The target was the UPF0738 protein BkAM31D_17295 from Bacillaceae.

Target sequence: MKKLMVNKMTEEQDFLKAHLNEEINLELANSLKAGSRMLVDSDGLAFIYILENDTAFYYVTFEQSTWPYLKKLLVTNKSLILDLGNEKSIELTSMFEELTFLTENIDGNSNYGEVMEKAVKEVFN

Starting nanobody, numbered sequentially along the chain: EVQLVESGGGLVQPGGSLTLSCAASGSISGIGISAWYRQAPGKKRELVAGIIGDDDIKYADSVKGRFTISRDNAKNSVYLQMNSLRAEDTAVYYCAVTLFIRGVVEHWGQGTLVTVSS

This is the structural model for those sequences.
């Protein structure tokens, strides 16, 4: 499973930072690029940011506990830096635009399911 | 619960064309990833092409301009049109679909062999 779980987020002066719950190996970290696209896992109540390399897609997973910081990203329009460990990091480009689109698209949209719609409304509206 | 069946592989001469098809037993529409991967003997599996969501398409550099991925949601099928085939395209090609239902769930076909040889 190519799932990368965000454990915690912090706010820095000029950016927001996300930390994974597990360190990934250096070879993998060096291969990853920002895919600049987000998806929704409606049953898992999560937003997914896509990373990619030559062999696969990787799914940076923002579960409900991280959503207050995602709201802060929308309010402040700060960049989001993902800490990959081993002094490697990557900017999650287009986060503001993708998250804005998704949160607006979920509002009043039954295709995402009632639970996801209500959860998003509680935090982002 | 989703089963994927690839078809369309075979022997083809260099410069030839093939269309690979991947039929799904359930809906593959909506938010997710549809992709084709390939693995040549002794090599790592590599991404060939992918559709992220409904409209974001990615290609490996080695196939850009020669291969086209598409999806028909009404038929729950994913296609890979392969043109201008080369010997280095010889591999087993795998269809994969990632659905975001209770986490990230990847479904894989069993693969279809493409051999490019004169």
């Amino acid at each position: 499973m190519k799932k990368l779980m965000v454990n915690k987020m912090t706010e820095e002066q000029d950016f927001l930072k996300a930390h994974l719950n597990e360190e990934i190996n250096l070879e993998l970290a060096n291969s990853l690029k920002a895919g600049s696209r987000m998806l929704v896992d409606s049953d898992g109540l999560a937003f997914i940011y896509i990373l990619e390399n030559d062999t696969a897609f990787y799914y940076v997973t923002f579960e409900q506990s991280t959503w207050p910081y995602l709201k802060k990203l929308l309010v402040t329009n700060k960049s989001l830096i993902l800490d990959l460990g081993n002094e490697k990091s990557i900017e999650l480009t287009s986060m503001f635009e993708e998250l804005t689109f998704l949160t607006e698209n979920i509002d009043g949209n039954s295709n995402y399911g009632e639970v996801m719609e209500k959860a998003v409304k509680e935090v982002f509206n | 619960e989703v089963q994927l069946v690839e078809s369309g592989g075979g022997l083809v001469q260099p410069g030839g064309s093939l269309t690979l098809s991947c039929a799904a037993s359930g809906s593959i529409s909506g938010i997710g990833i549809s992709a084709w991967y390939r693995q040549a003997p002794g090599k790592k599996r590599e991404l060939v092409a992918g559709i992220i969501g409904d409209d974001d398409i990615k290609y490996a550099d080695s196939v850009k301009g020669r291969f086209t991925i598409s999806r028909d949601n009404a038929k729950n099928s994913v296609y890979l049109q392969m043109n201008s085939l080369r010997a280095e395209d010889t591999a087993v090609y795998y269809c994969a679909v990632t659905l975001f239902i209770r986490g990230v769930v990847e479904h894989w076909g069993q693969g279809t062999l493409v051999t490019v040889s004169s």

Nothing was tested in the laboratory; all structures and effects on binding were computational predictions.

The first mutant, I31W in CDR1 with I52F in CDR2, was predicted to impair binding severely. In the starting nanobody, both isoleucines lay against target L39, and I52 also met target R37, I50 and F57. The mutant could not be placed reliably on the target. The aromatic rings may have been too bulky, although neither was tested alone.

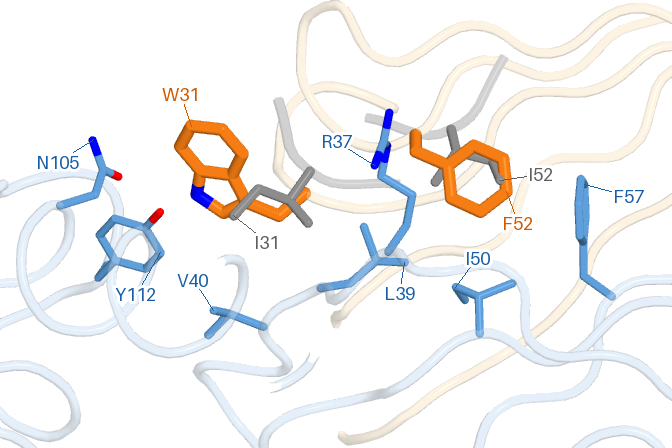
I31W and I52F near target R37, L39, I50 and F57, with old side chains in gray, new ones in orange and target residues in blue. The close-ups each come from a single predicted structure, whose polar contacts are dashed; the description keeps to bonds found in a majority of the models.

Predicted binding was also much weaker with I31F, I52T and I101G. These replacements altered the same two hydrophobic contacts and removed a CDR3 side chain that only grazed target D41 and D43. No dependable binding mode emerged, so added bulk, lost hydrophobic surface and a more flexible loop all remained possible causes.

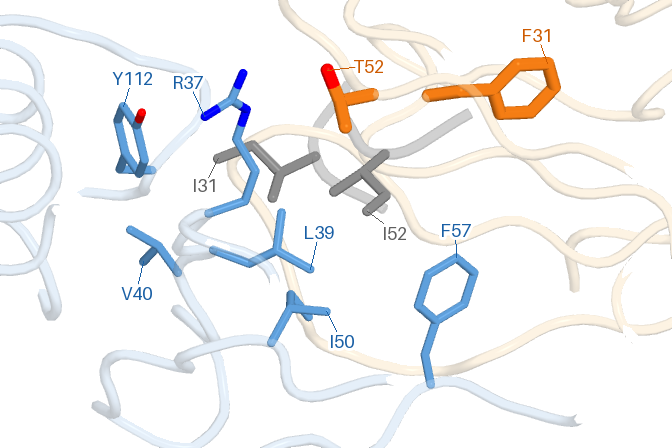
I31F and I52T beside target R37, L39, I50 and F57.

Combining G53S in CDR2 with T98P in CDR3 greatly weakened predicted binding. G53 had made marginal contact with target R37 and L39, while T98 had rested on target Y59 and hydrogen-bonded to it. Proline lacks that hydroxyl and constrains the backbone, but the modelled complex was too uncertain to show which replacement mattered.

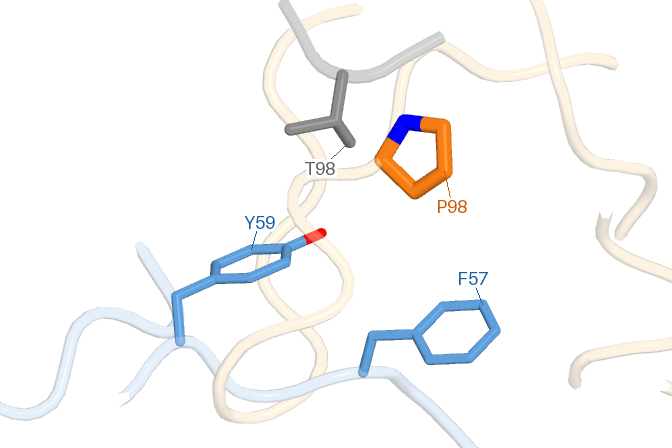
T98P near target F57 and Y59, with the mutant overlaid on the parent's pose.

D55Y in CDR2 with R102N in CDR3 was predicted to improve binding. D55 had formed a salt bridge with target R37, whereas Y55 made no persistent contact. R102 had only brushed target D41 and D43, but N102 hydrogen-bonded through its backbone to D41 and lay against D43 and G44. Binder E106 also gained packing on target K2. Closer seating of CDR3 may have outweighed the lost salt bridge, and this mutant became the parent sequence.

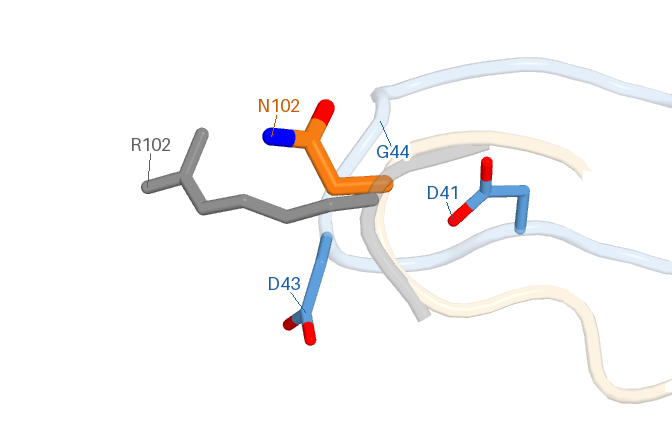
R102N beside target D41, D43 and G44.

Three CDR3 replacements, I101P, N102R and V104I, made predicted binding stronger again. Unlike the loosely engaged I101, P101 nestled against target V40 and Y112 and formed backbone hydrogen bonds with S42. The restored R102 traded the bond to target D41 for a hydrogen bond to S42 and a salt bridge with D43. V104 had touched target K3 and Y59, while the larger I104 reached M1, D41, I48 and Y59.

Elsewhere, binder I33 gained contact with target L39, T98 lost its hold on target Y59, and F100 no longer packed against target D41. Proline may have stiffened the loop in a shape suited to backbone pairing, though its contribution was not isolated. All three replacements were carried forward.

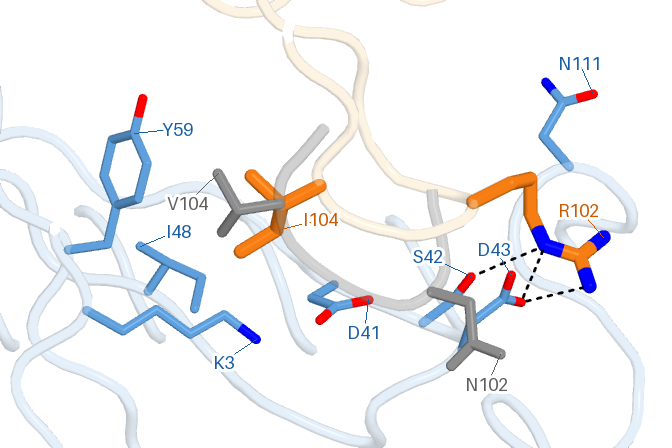
N102R and V104I among target D41, S42, D43, I48 and Y59, with the old binder overlaid on the new pose.

On this parent sequence, the single CDR2 replacement G50E was predicted to impair binding greatly. G50 had been just within reach of target F57, and the mutant had no well-defined position on the target. There was probably little room for a long, charged side chain beside that aromatic ring.

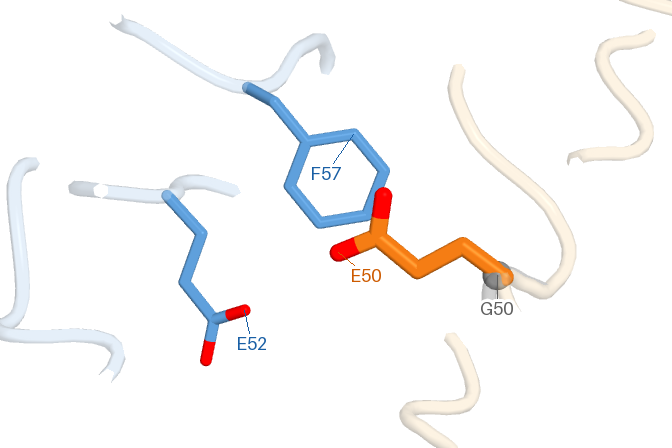
G50E near target E52 and F57, with the mutant overlaid on the parent's pose.

The mutant carrying I33W and I52M had far weaker predicted binding. I33 in CDR1 had sat on the target's strand residues L39, F57 and Y59, with I52 alongside on target R37, I50 and F57. No reliable complex was obtained. As with the earlier replacements at position 52, the result was consistent with a surface suited to compact, hydrophobic isoleucines.

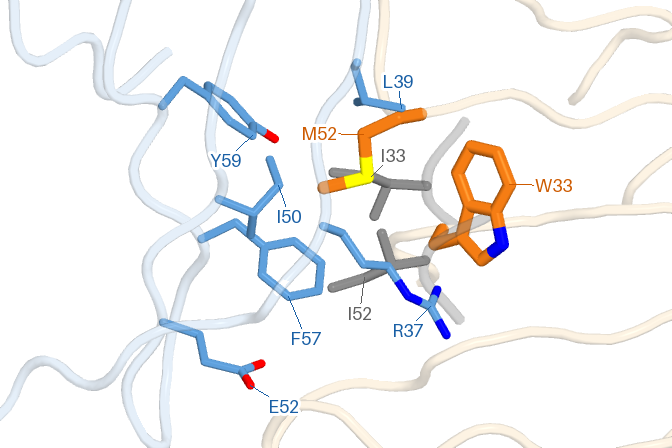
I33W and I52M near target L39, I50, F57 and Y59.

T98V alone sharply weakened predicted binding. Valine exchanges threonine's hydroxyl for a methyl group, but both residues only skimmed target Y59. Binder I104 gained contact with target K3, and E106 gained a salt bridge with target K2. These contacts did not explain the loss.

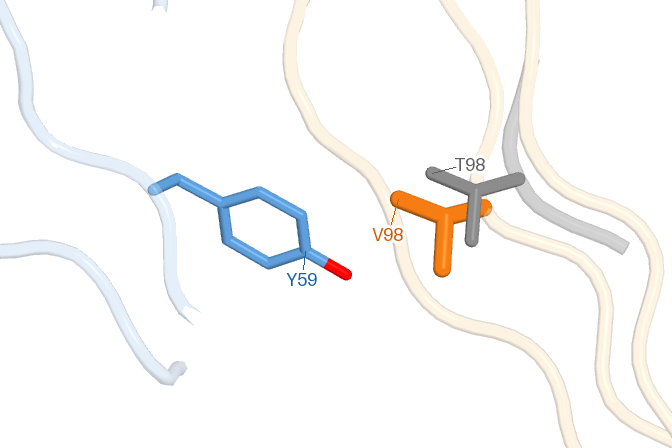
T98V next to target Y59.

V105T, further along CDR3, likewise gave much weaker predicted binding. Neither residue made lasting contact with the target, yet binder P101 lost its packing on target V40, as did I104 on target M1. The effect may therefore have been indirect, through the shape of the loop.

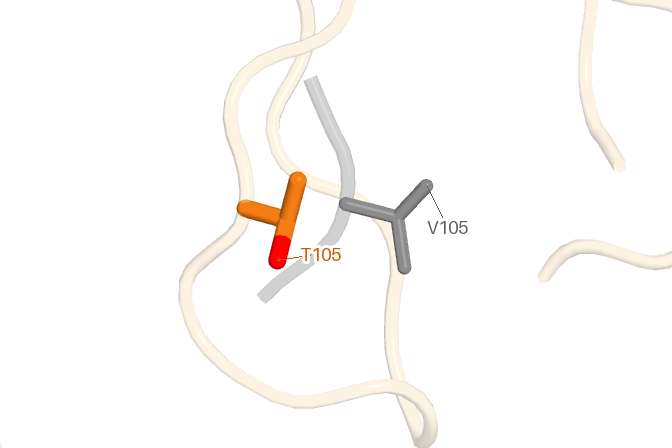
V105T, with no target residue close enough to be drawn.

The CDR2 replacement K58R was predicted to improve binding. K58 had simply rested against target E52. R58 formed a salt bridge with E52, hydrogen-bonded to the backbone of target G35, and lay against G35 and F57, although binder I52 lost contact with target I50. Arginine's longer reach and broad guanidinium group probably let it engage the target's loop and strands together. R58 was kept in the parent sequence.

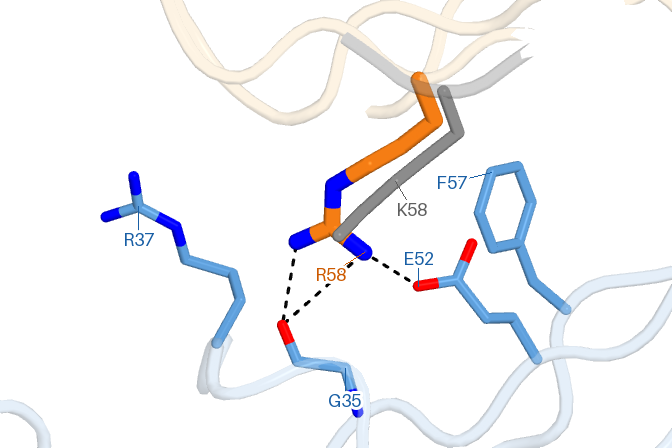
K58R among target G35, R37, E52 and F57.

With D56Y, P101L and I104R, predicted binding was far weaker. The nanobody adopted a different pose, in which Y56 only grazed target L39 and V40, in place of the salt bridge from D56 to target R37. L101 lay by target G35, I50, E52 and F57, away from proline's site at V40, S42 and Y112, and R104 retained none of isoleucine's packing. With three contact points changed together, none could be singled out.

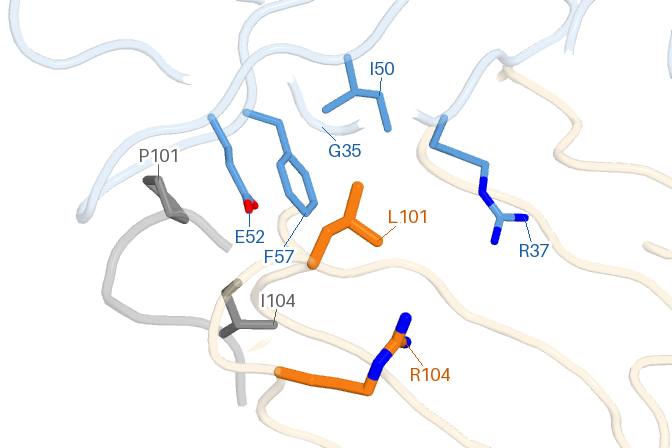
P101L and I104R with target G35, I50, E52 and F57, the old binder overlaid on the new pose.

R58K together with F100Y and I104Y was predicted to impair binding heavily. The mutant gave up the favorable arginine and put tyrosines at two largely hydrophobic contacts, where F100 had met target L39 and Y59, and I104 had met target M1, D41, I48 and Y59. Extra bulk or buried hydroxyls may have been costly, but no trustworthy pose was available to confirm this.

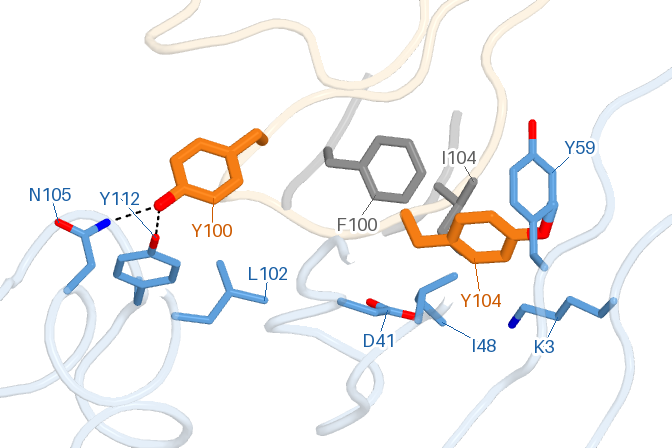
F100Y and I104Y near target K3, D41, I48, Y59 and Y112.

Introducing P101Q, R102S and I104K made predicted binding much weaker. The pose shifted, and Q101 kept only a faint contact with target D43 instead of proline's packing and backbone bonds. R102 had engaged target D43 and the backbone of N111, but neither S102 nor K104 held onto the target. Binder G103 also lost its backbone bond to target D41, suggesting that this polar loop could not seat itself.

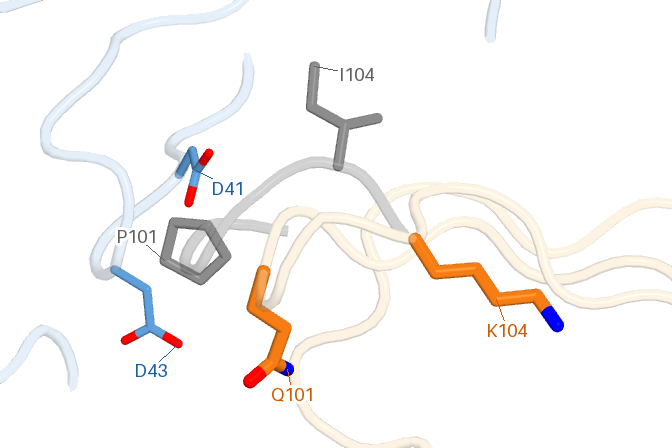
P101Q and I104K near target D41 and D43, with the old binder overlaid on the new pose.

A mutant combining R58K, T98V and P101I was also predicted to bind far more weakly. K58 scarcely reached target G35 and E52, and I101 lacked proline's contacts with target V40, S42 and Y112. V98 did pack against target Y59, amid mixed changes elsewhere. Each replacement could have contributed, since two reverted retained changes and the third had been unfavorable alone.

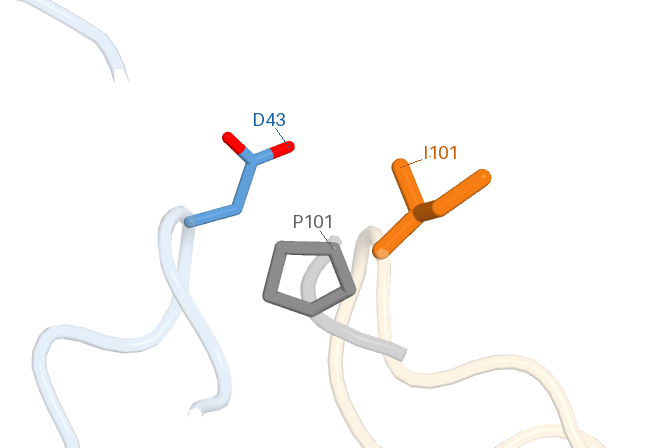
P101I beside target D43, with the old binder overlaid on the new pose.

T98V by itself, now on the parent sequence containing R58, was again predicted to impair binding severely. V98 made only glancing contact with target L39 and Y59, much as T98 had with Y59, while binder R58, F100 and E106 gained contacts. The interface again offered no explanation; the threonine hydroxyl may instead have supported the nanobody's own structure.

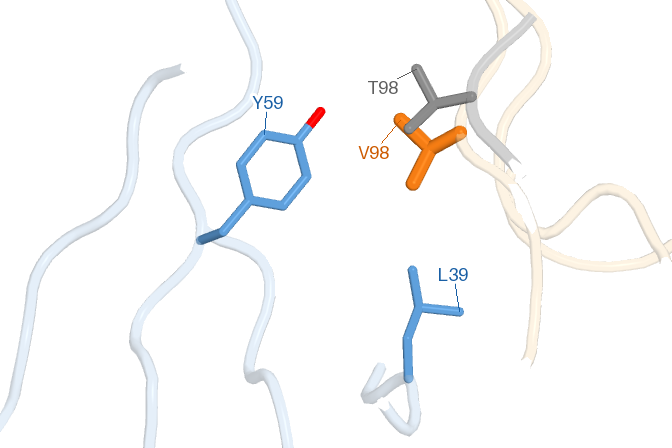
T98V near target L39 and Y59.

D56T with V105S left predicted binding essentially unchanged. T56 hydrogen-bonded to target R37 in place of the salt bridge, and S105, like valine, made no stable contact. Gains and losses elsewhere may have balanced: binder I52 regained target I50, for example, while P101 lost one bond to target S42. The tolerance of serine argued against polarity alone explaining the V105T result. The parent sequence was retained.

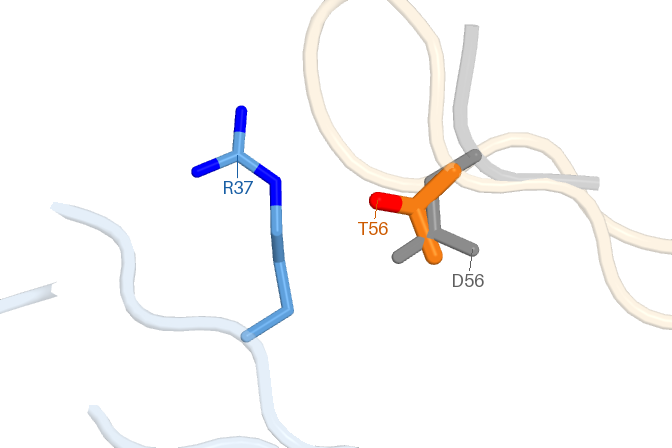
D56T next to target R37.

P101I, G103K and I104V together gave much weaker predicted binding. I101 preserved the backbone bonds to target S42 but lost the packing on V40 and Y112. K103 lacked glycine's backbone bonds to target D41 and D43, and the shorter V104 touched target M1, K3 and D41 but missed I48 and Y59. New contacts from binder R102 and E106 apparently did not compensate, and the lysine formed no salt bridge with its acidic neighbors.

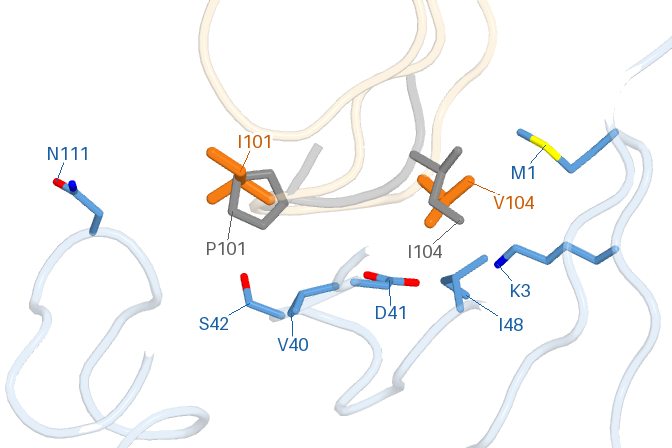
P101I and I104V among target M1, K3, V40, D41, S42 and I48.

The best design was the parent sequence established by K58R. It differed from the starting nanobody by D55Y, K58R, I101P and V104I, and had far stronger predicted binding and a confidently modelled interface.

Final sequence: EVQLVESGGGLVQPGGSLTLSCAASGSISGIGISAWYRQAPGKKRELVAGIIGDYDIRYADSVKGRFTISRDNAKNSVYLQMNSLRAEDTAVYYCAVTLFPRGIVEHWGQGTLVTVSS

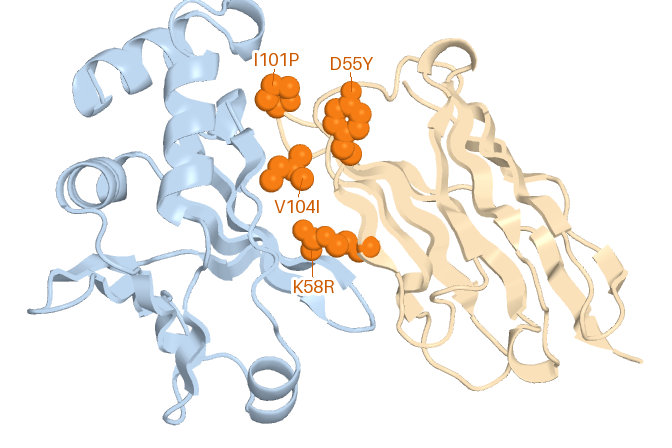
The final complex, with the target in pale blue, the binder in pale orange and side chains that differ from the start as orange spheres.

Overall, the predictions favored a binder that covered the target's hydrophobic strand residues L39, I48, F57 and Y59 with isoleucines at positions 33, 52 and 104 and phenylalanine at 100. Binder I31 extended this surface to target Y112, while framework L47 met target T55 and F57 and paired with the backbone of D54. Along target V40 to D43, the preferred CDR3 combined proline at 101 and glycine at 103, both making backbone hydrogen bonds, with arginine at 102. In CDR2, the predictions favored arginine over lysine at 58, facing target G35 and E52, and accepted aspartate or threonine at 56 as a polar partner for target R37.

The clearest replacements to avoid were G50E, T98V and V105T, each predicted to impair binding on its own. Evidence from combined replacements also weighed against aromatic residues at 31, 33 and 52, charged or aromatic residues at 104, and the loss of P101 or G103.